Designing a nanobody against a plasmid stabilization system protein

The target is a plasmid stabilization system protein from Sphaerochaeta, or possibly one domain of it.

Target sequence: MIENVRYTDQFILDVSQVVRYISHVLDNTNAAQRLITSIEKAIENRTSNPEGFEPVHTCKVRQYLYYRIYIKHFTLYYIVIDGTMELRRFISSSRDYSKLL

Starting nanobody, numbered sequentially rather than by an antibody scheme: DVQLVESGGGLVQPGGSLRLSCAASGDIGGFAAVGWYRQAPGKQRELVATILGSGRTEYADSVKGRFTISRDNAKNTVYLQMNSLRPEDTAVYYCNALRFTPRLLLKFYWGQGTLVTVSS

In silico complex, binder last:
Amino acid sequence: MIENVRYTDQFILDVSQVVRYISHVLDNTNAAQRLITSIEKAIENRTSNPEGFEPVHTCKVRQYLYYRIYIKHFTLYYIVIDGTMELRRFISSSRDYSKLL
Amino acid sequence: DVQLVESGGGLVQPGGSLRLSCAASGDIGGFAAVGWYRQAPGKQRELVATILGSGRTEYADSVKGRFTISRDNAKNTVYLQMNSLRPEDTAVYYCNALRFTPRLLLKFYWGQGTLVTVSS
């Protein structure tokens, strides 16, 4: 069971950029709000079993295993440290995440 | 719940300055990000500047070096200092906040906007 959720600055900027994209390019503030709600629900649902899913496969040896949640056309990437779920990236599911993690 | 109220808009000549304020009814220090967006007539709303809970700031390329976002937690207020204003900065400016909570409630808030007109 996760005791805490931490948002990194880069995660916050990623979400802000996606919100701007939806608001600016798609001209749809309501969809931006619905996406934020979907992110919240996805995080809340994952906290009960954050390591029960297949880790992200990487070429690089890392100190932490990365996990992911698919949210609409985006993917949320996180790690788990000492009972804290640390949200690291929120990027389009079509992007090459290997250089962004 | 949180309300955001923008103020400080007005008419200013090119090259002039304005300071916009975004006053929050709640604890502004609990927000993950507070930002300014603008919408010019006939155009899409665009990001101008963001300040994160950590104090990190980001700016649109079109305003870098001219605009400065800052936060005063004692006043529950985020400011946008706009210098060297140009006619293309004419827009309704909106404050926006993304709130983090301990129970993973992310809330997204908009203010009602304040008009900035840059004209001779």
């Amino acid at each position: 069971m996760i005791e805490n959720v931490r948002y990194t600055d880069q995660f916050i900027l990623d979400v802000s950029q996606v919100v701007r994209y939806i608001s600016h390019v798609l001209d749809n503030t309501n969809a931006a709000q619905r996406l934020i709600t979907s992110i919240e629900k996805a995080i809340e649902n994952r906290t009960s079993n954050p390591e029960g899913f297949e880790p992200v496969h990487t070429c690089k040896v890392r100190q932490y295993l990365y996990y992911r949640i698919y949210i609409k056309h985006f993917t949320l990437y996180y790690i788990v440290i000492d009972g804290t779920m640390e949200l690291r990236r929120f990027i389009s599911s079509s992007r090459d995440y290997s250089k962004l993690l | 719940d949180v309300q955001l109220v923008e103020s400080g808009g007005g008419l200013v000549q090119p090259g002039g300055s304005l300071r916009l304020s975004c006053a929050a009814s709640g604890d502004i220090g609990g927000f993950a990000a507070v930002g300014w967006y603008r919408q010019a007539p006939g155009k899409q709303r665009e990001l101008v500047a963001t300040i994160l809970g950590s104090g990190r700031t980001e700016y649109a390329d079109s305003v870098k070096g001219r605009f400065t976002i800052s936060r005063d937690n004692a006043k529950n207020t985020v400011y946008l200092q706009m210098n060297s204003l140009r006619p293309e900065d004419t827009a309704v400016y909106y404050c926006n906040a993304l709130r983090f909570t301990p129970r993973l409630l992310l809330k997204f808030y908009w203010g009602q906007g304040t008009l900035v007109t840059v004209s001779s």

All structures and binding outcomes here are computed predictions, not measurements.

The first design gives the nanobody leucine in place of Ala33 in CDR1 and asparagine in place of Leu105 in CDR3. When these are modeled, the complex is about as stable as before. Leu33 rests against target Ile12, which alanine only grazed, but Asn105 largely gives up target Glu40, and framework Arg45 loses a backbone hydrogen bond to target His24. Gains and losses may cancel. The starting nanobody remains the parent, the best design so far, on which the next is built.

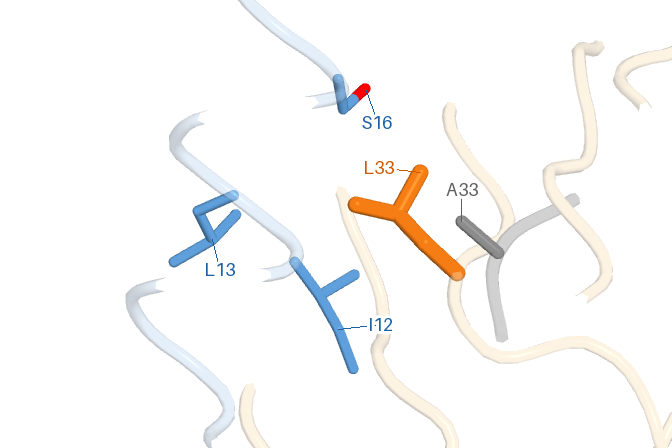
Leucine in place of Ala33 near target Ile12, Leu13 and Ser16, with the old side chain gray, the new one orange and target residues blue. Only one of the repeated predictions is pictured each time, with dashes for its possible hydrogen bonds; the text follows the consensus of the predictions, so the two can differ.

The second design has lysine in place of Glu58 in CDR2 and, in CDR3, histidine in place of Leu104 and arginine in place of Leu105. Neither it nor the parent is clearly the better predicted binder. The new side chains keep the old contacts with target Leu13, Val5 and Glu40, and His104 adds target Ile43, but the bond to target His24 again disappears. The parent stays.

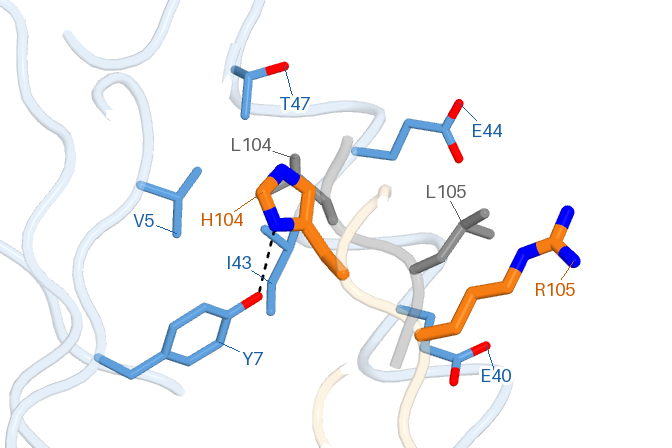
Histidine in place of Leu104 and arginine in place of Leu105, near target Val5, Glu40 and Ile43.

Next come glutamine in place of Leu52 and aspartate in place of Arg56 in CDR2, with glutamate in place of Phe108 in CDR3. By prediction, they likely diminish binding greatly, and they are dropped. No reliable bound arrangement emerges. In the parent, Leu52 covers target Asp9, Ile12 and Leu13, Arg56 lies against target Asp9, and Phe108 meets target Val19 and Ile36. Carboxylates plausibly suit neither an acidic neighbor nor a nonpolar patch.

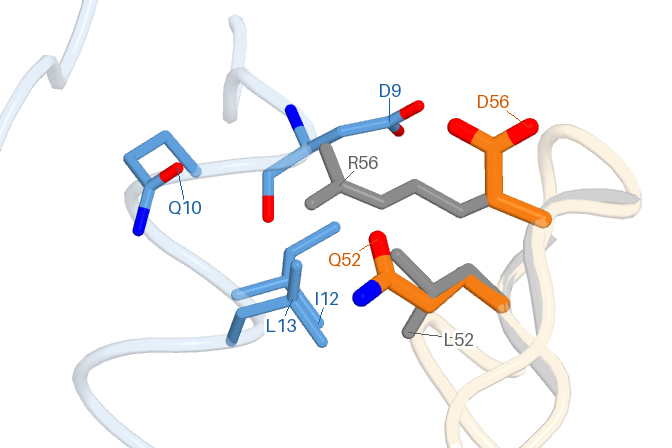
Glutamine in place of Leu52 and aspartate in place of Arg56, overlaid on the parent's pose near target Asp9, Ile12 and Leu13.

With arginine in place of Leu52, phenylalanine in place of Arg56 and threonine in place of Phe108, the computed verdict is binding much weaker than the parent's. The pose is uncertain. A charge beside target Ile12 and Leu13, and a smaller side chain over target Val19 and Ile36, could each spoil hydrophobic packing.

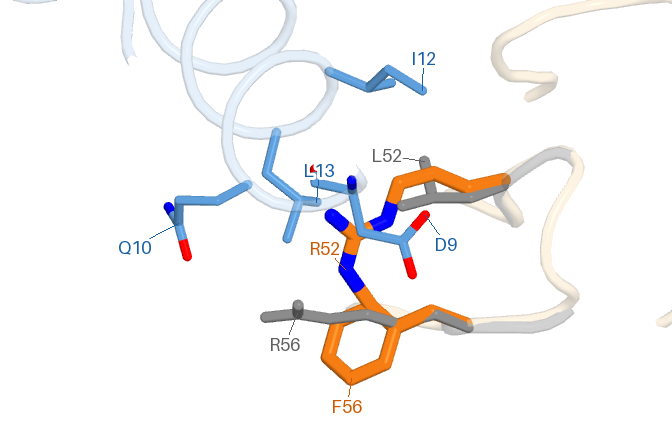
Arginine in place of Leu52 and phenylalanine in place of Arg56, overlaid on the parent's pose near target Asp9, Ile12 and Leu13.

The fifth design alters CDR3 with methionine in place of Phe100, isoleucine in place of Leu106 and tryptophan in place of Phe108. The combination appears favorable to predicted binding and becomes the parent. Met100 keeps target Tyr7 and adds Ile12. Ile106 trades target Tyr7 and Ile39 for Ile36, retaining its packing and backbone hydrogen bond with target Glu40. The larger ring of Trp108 reaches target Ser16 as well as Val19 and Ile36. Broader coverage of the helices may explain the gain, though no single substitution can be credited.

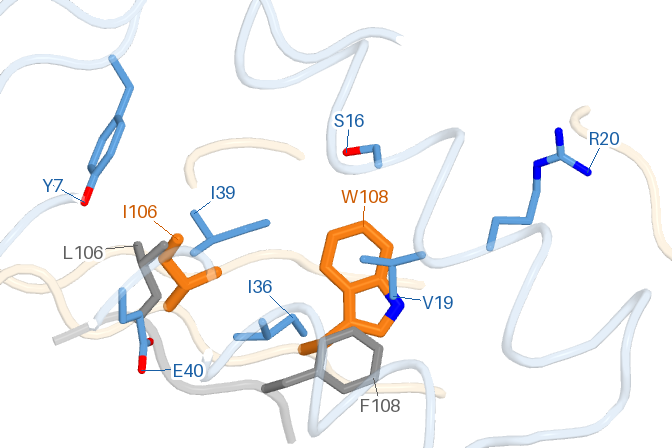
Isoleucine in place of Leu106 and tryptophan in place of Phe108, near target Ser16, Val19, Ile36 and Glu40.

When aspartate in place of Leu52, tyrosine in place of Ser54 and phenylalanine in place of Leu105 are modeled, the complex is greatly destabilized, so the parent stands. No dependable structure results. The parent's Leu52 and Ser54 both meet target Asp9, the serine through a hydrogen bond, so charge repulsion and crowding are possible causes.

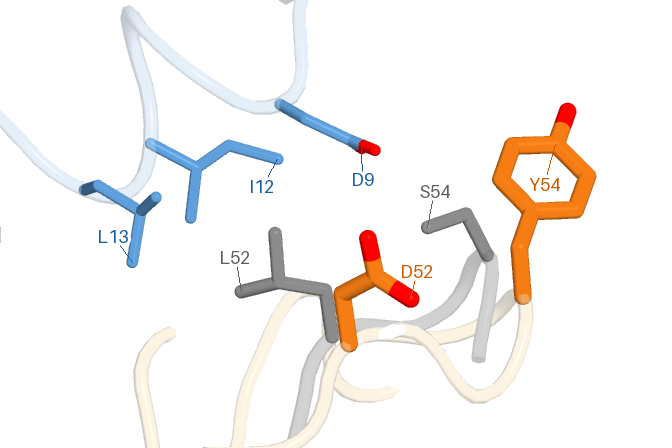
Aspartate in place of Leu52 and tyrosine in place of Ser54, overlaid on the parent's pose near target Asp9.

Another design carries lysine in place of Arg56, histidine in place of Leu98 in CDR3 and phenylalanine in place of Ile106. Of the two, the parent is by far the better predicted binder. The variant cannot be placed reliably. The parent's Leu98 only brushes target Ile12 and Ser16, whereas Ile106 fits against target Ile36 and Glu40, where a rigid ring may be awkward.

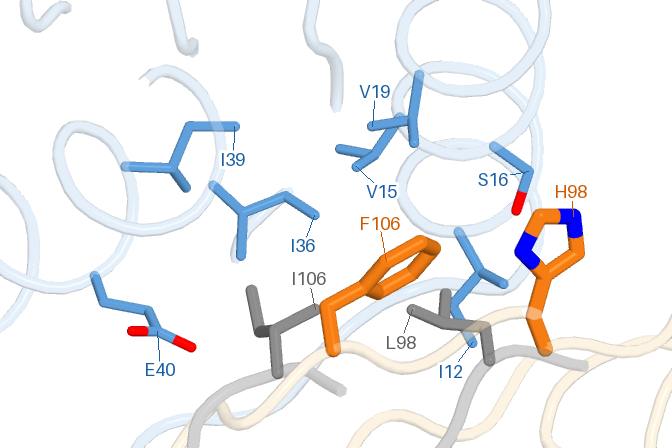
Histidine in place of Leu98 and phenylalanine in place of Ile106, near target Ile12, Ser16, Ile36 and Glu40.

Leucine in place of Ser54, isoleucine in place of Leu104 and arginine in place of Leu105 likely diminish binding, according to the prediction, and are not kept. Ile104 adds target Glu40 and Glu44 to the existing contacts with Val5 and Ile43. The Leu54 side chain, however, cannot hydrogen-bond to target Asp9, a loss that may outweigh the extra packing.

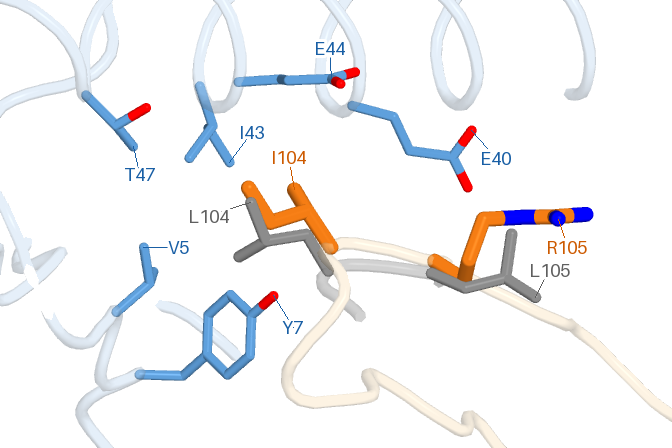
Isoleucine in place of Leu104 and arginine in place of Leu105, near target Val5, Glu40, Ile43 and Glu44.

For alanine in place of Ser54, methionine in place of Leu98 and tyrosine in place of Leu104, the prediction is sharply weakened binding relative to the parent. No trustworthy pose is available, but alanine lacks the hydroxyl that bonds to target Asp9, and tyrosine may be too bulky beside target Val5 and Ile43.

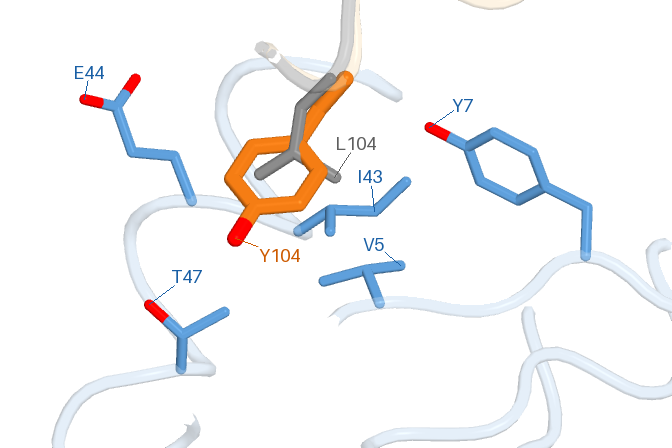
Tyrosine in place of Leu104, near target Val5, Tyr7 and Ile43.

Arginine in place of Met100, valine in place of Leu104 and proline in place of Ile106 seem highly unfavorable to modeled binding and are discarded. The bound geometry is unresolved. Arginine would bring charge to methionine's site on target Tyr7 and Ile12, while proline, having no amide hydrogen, could break the backbone bond to target Glu40.

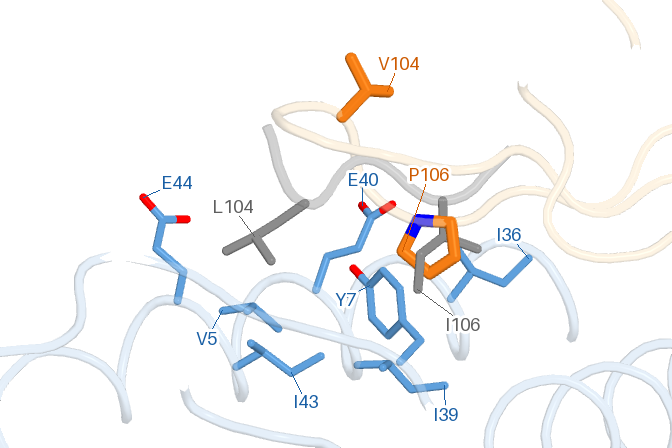
Valine in place of Leu104 and proline in place of Ile106, overlaid on the parent's pose near target Val5, Ile36 and Glu40.

When leucine in place of Ala33, valine in place of Glu58 and glycine in place of Leu104 are modeled, the complex is greatly stabilized, and this design becomes the parent. Leu33 closes on target Ile12, and Val58 offers target Leu13 a nonpolar partner. Gly104 surrenders most of the contact with target Val5 and Ile43, yet nearby Pro102 gains a backbone-to-backbone hydrogen bond with target Val5. The binder's Leu52 and Met100 also pick up target Ile12 and Val15, respectively. Glycine may let CDR3 settle against the target strand, although its effect is not isolated.

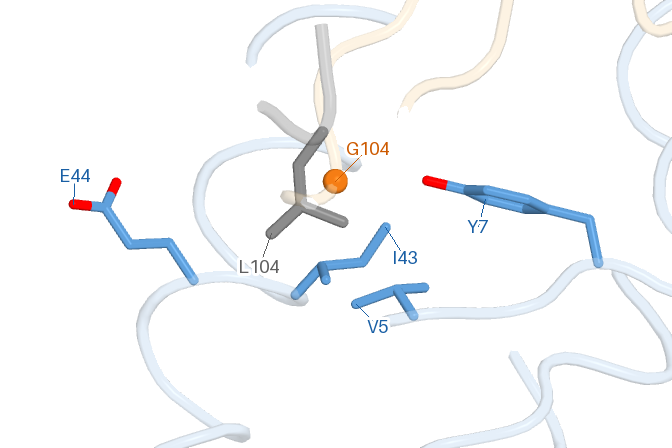
Glycine in place of Leu104, near target Val5, Tyr7 and Ile43.

The twelfth design has serine in place of Thr101, phenylalanine in place of Leu105 and glutamine in place of Ile106. Between it and the parent, predicted binding shows no clear winner, so the parent stays. The pose shifts, however. Phe105 takes over target Phe11, Ile12 and Val15 from Met100 and makes a backbone hydrogen bond to target Glu40. Gln106 bonds through its backbone to target Gln33 instead, and Ser101 lets go of target Tyr7. One set of contacts apparently compensates for another.

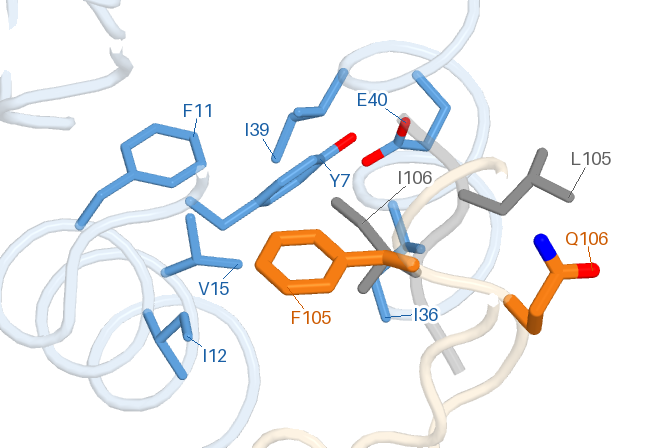
Phenylalanine in place of Leu105 and glutamine in place of Ile106, near target Phe11, Ile12, Val15 and Glu40.

Methionine in place of Ala32 in CDR1, isoleucine in place of Thr50 in CDR2 and leucine in place of Thr101 likely reduce binding severely, the computation suggests, and are set aside. Met32 adds target Tyr7, and Ile50 presses on target Leu13. However, the backbone hydrogen bonds from positions 101 and 102 to target Tyr7 and Val5 vanish, as does a bond from framework Trp110 to target His24. Added nonpolar contact seems a poor exchange for these.

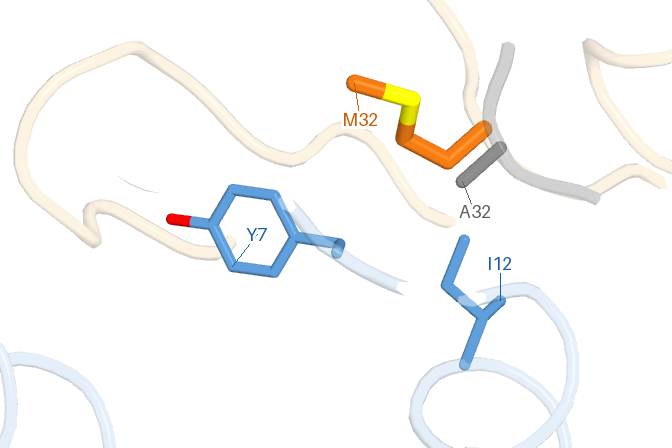
Methionine in place of Ala32, near target Tyr7 and Ile12.

With lysine in place of Arg56, valine in place of Thr101 and glutamine in place of Pro102, computed binding falls far below the parent's. Val101 preserves the backbone bond to target Tyr7. Gln102 hydrogen-bonds to target Asn4 but loses the backbone pairing with Val5, Lys56 scarcely reaches target Asp9, and Met100 leaves target Val15. These losses may together account for the decline.

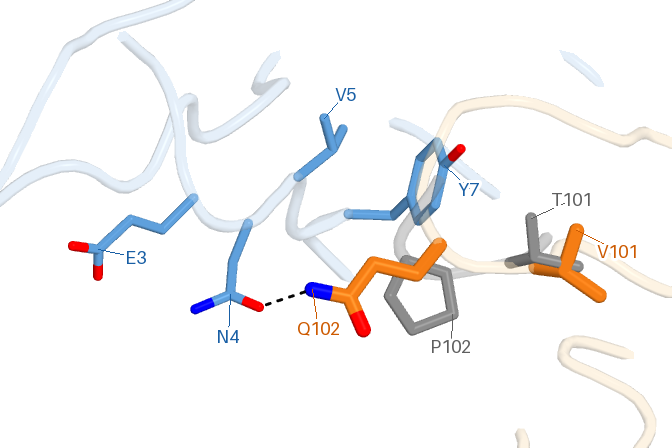
Valine in place of Thr101 and glutamine in place of Pro102, near target Asn4, Val5 and Tyr7.

Tyrosine in place of both Ala32 and Leu105 appears strongly detrimental to predicted binding, and neither is retained. No convincing complex is obtained. The parent's Leu105 only skims target Tyr7 and Glu40, but its small Ala32 sits directly against target Ile12, where there may be no room for a ring.

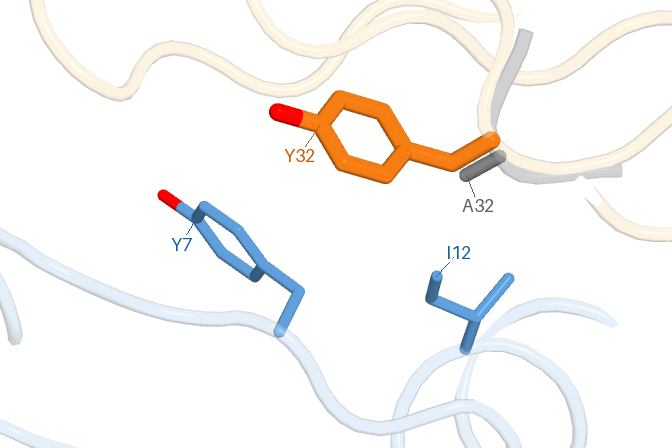
Tyrosine in place of Ala32, near target Tyr7 and Ile12.

Modeling arginine in place of Leu33, aspartate in place of Leu52 and lysine in place of Arg103 gives a much less stable complex, leaving the parent unchanged. The pose is again doubtful. Arg103 hardly meets target Val5, whereas both leucines lie on target Ile12, so charging that hydrophobic cluster is the likelier cause.

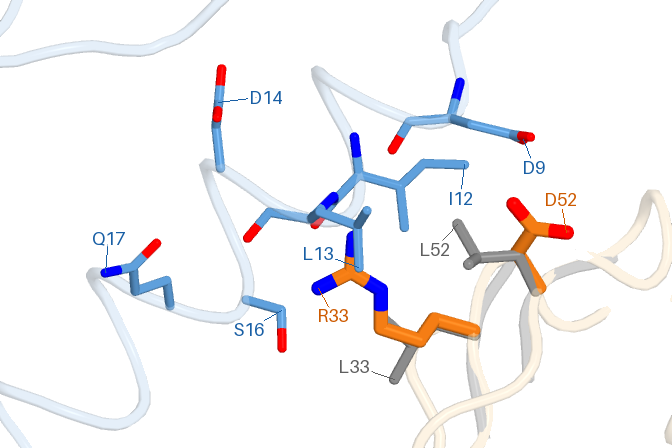
Arginine in place of Leu33 and aspartate in place of Leu52, overlaid on the parent's pose near target Asp9, Ile12 and Leu13.

The next design has threonine in place of Pro102 and arginine in place of Leu105. Of parent and variant, the variant is the better predicted binder, and both substitutions are kept. Thr102 preserves the contact with target Asn4 and the backbone pairing with Val5, while Arg105 forms a salt bridge with target Glu40. Arginine made no such bridge in the second or eighth design, so its value may depend on the surrounding loop.

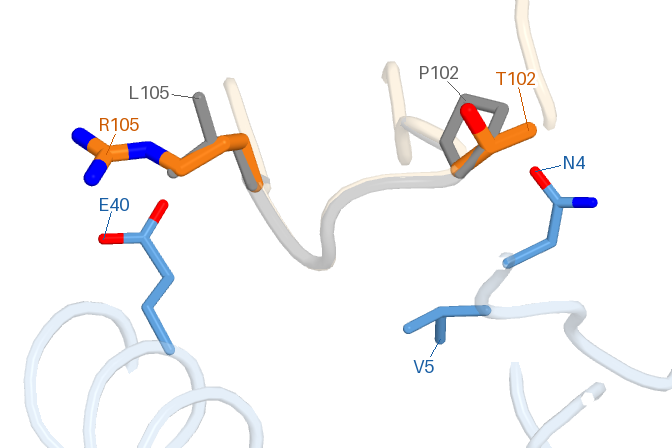
Threonine in place of Pro102 and arginine in place of Leu105, near target Asn4, Val5 and Glu40.

This design is the best overall and is predicted to bind far better than the starting nanobody, with a confidently modeled interface. It carries forward Leu33, Val58, Met100, Thr102, Gly104, Arg105, Ile106 and Trp108.

Final sequence: DVQLVESGGGLVQPGGSLRLSCAASGDIGGFALVGWYRQAPGKQRELVATILGSGRTVYADSVKGRFTISRDNAKNTVYLQMNSLRPEDTAVYYCNALRMTTRGRIKWYWGQGTLVTVSS

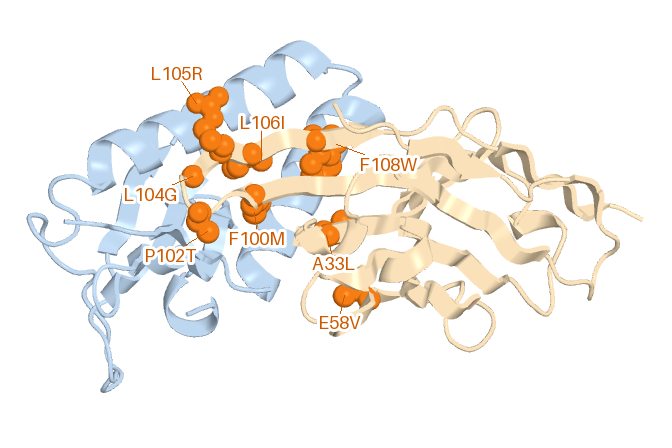
The final complex, with the target pale blue, the nanobody pale orange and side chains that differ from the start as orange spheres.

The predictions favor a binder that covers the target's helices with nonpolar side chains: a small Ala32 and aliphatic Leu33, Leu52 and Val58 around target Ile12 and Leu13, a flexible Met100 reaching target Phe11 and Val15, Ile106 on target Ile36 and Ile39, and a large aromatic Trp108 over target Ser16 and Val19. Framework Tyr37 and Trp110 extend the interface to target Arg20 and His24.

Around that core, they favor Ser54 and Arg56 at target Asp9, a positive Arg105 at target Glu40, and a CDR3 with glycine at 104 whose backbone at 101, 102 and 106 hydrogen-bonds to target Tyr7, Val5 and Glu40. They disfavor designs with charge at binder positions 33, 52, 100 or 108, bulk at 32, proline or phenylalanine at 106, replacement of Ser54, or broken pairing with the target strand. Because the substitutions come in groups, each of these preferences is an inference.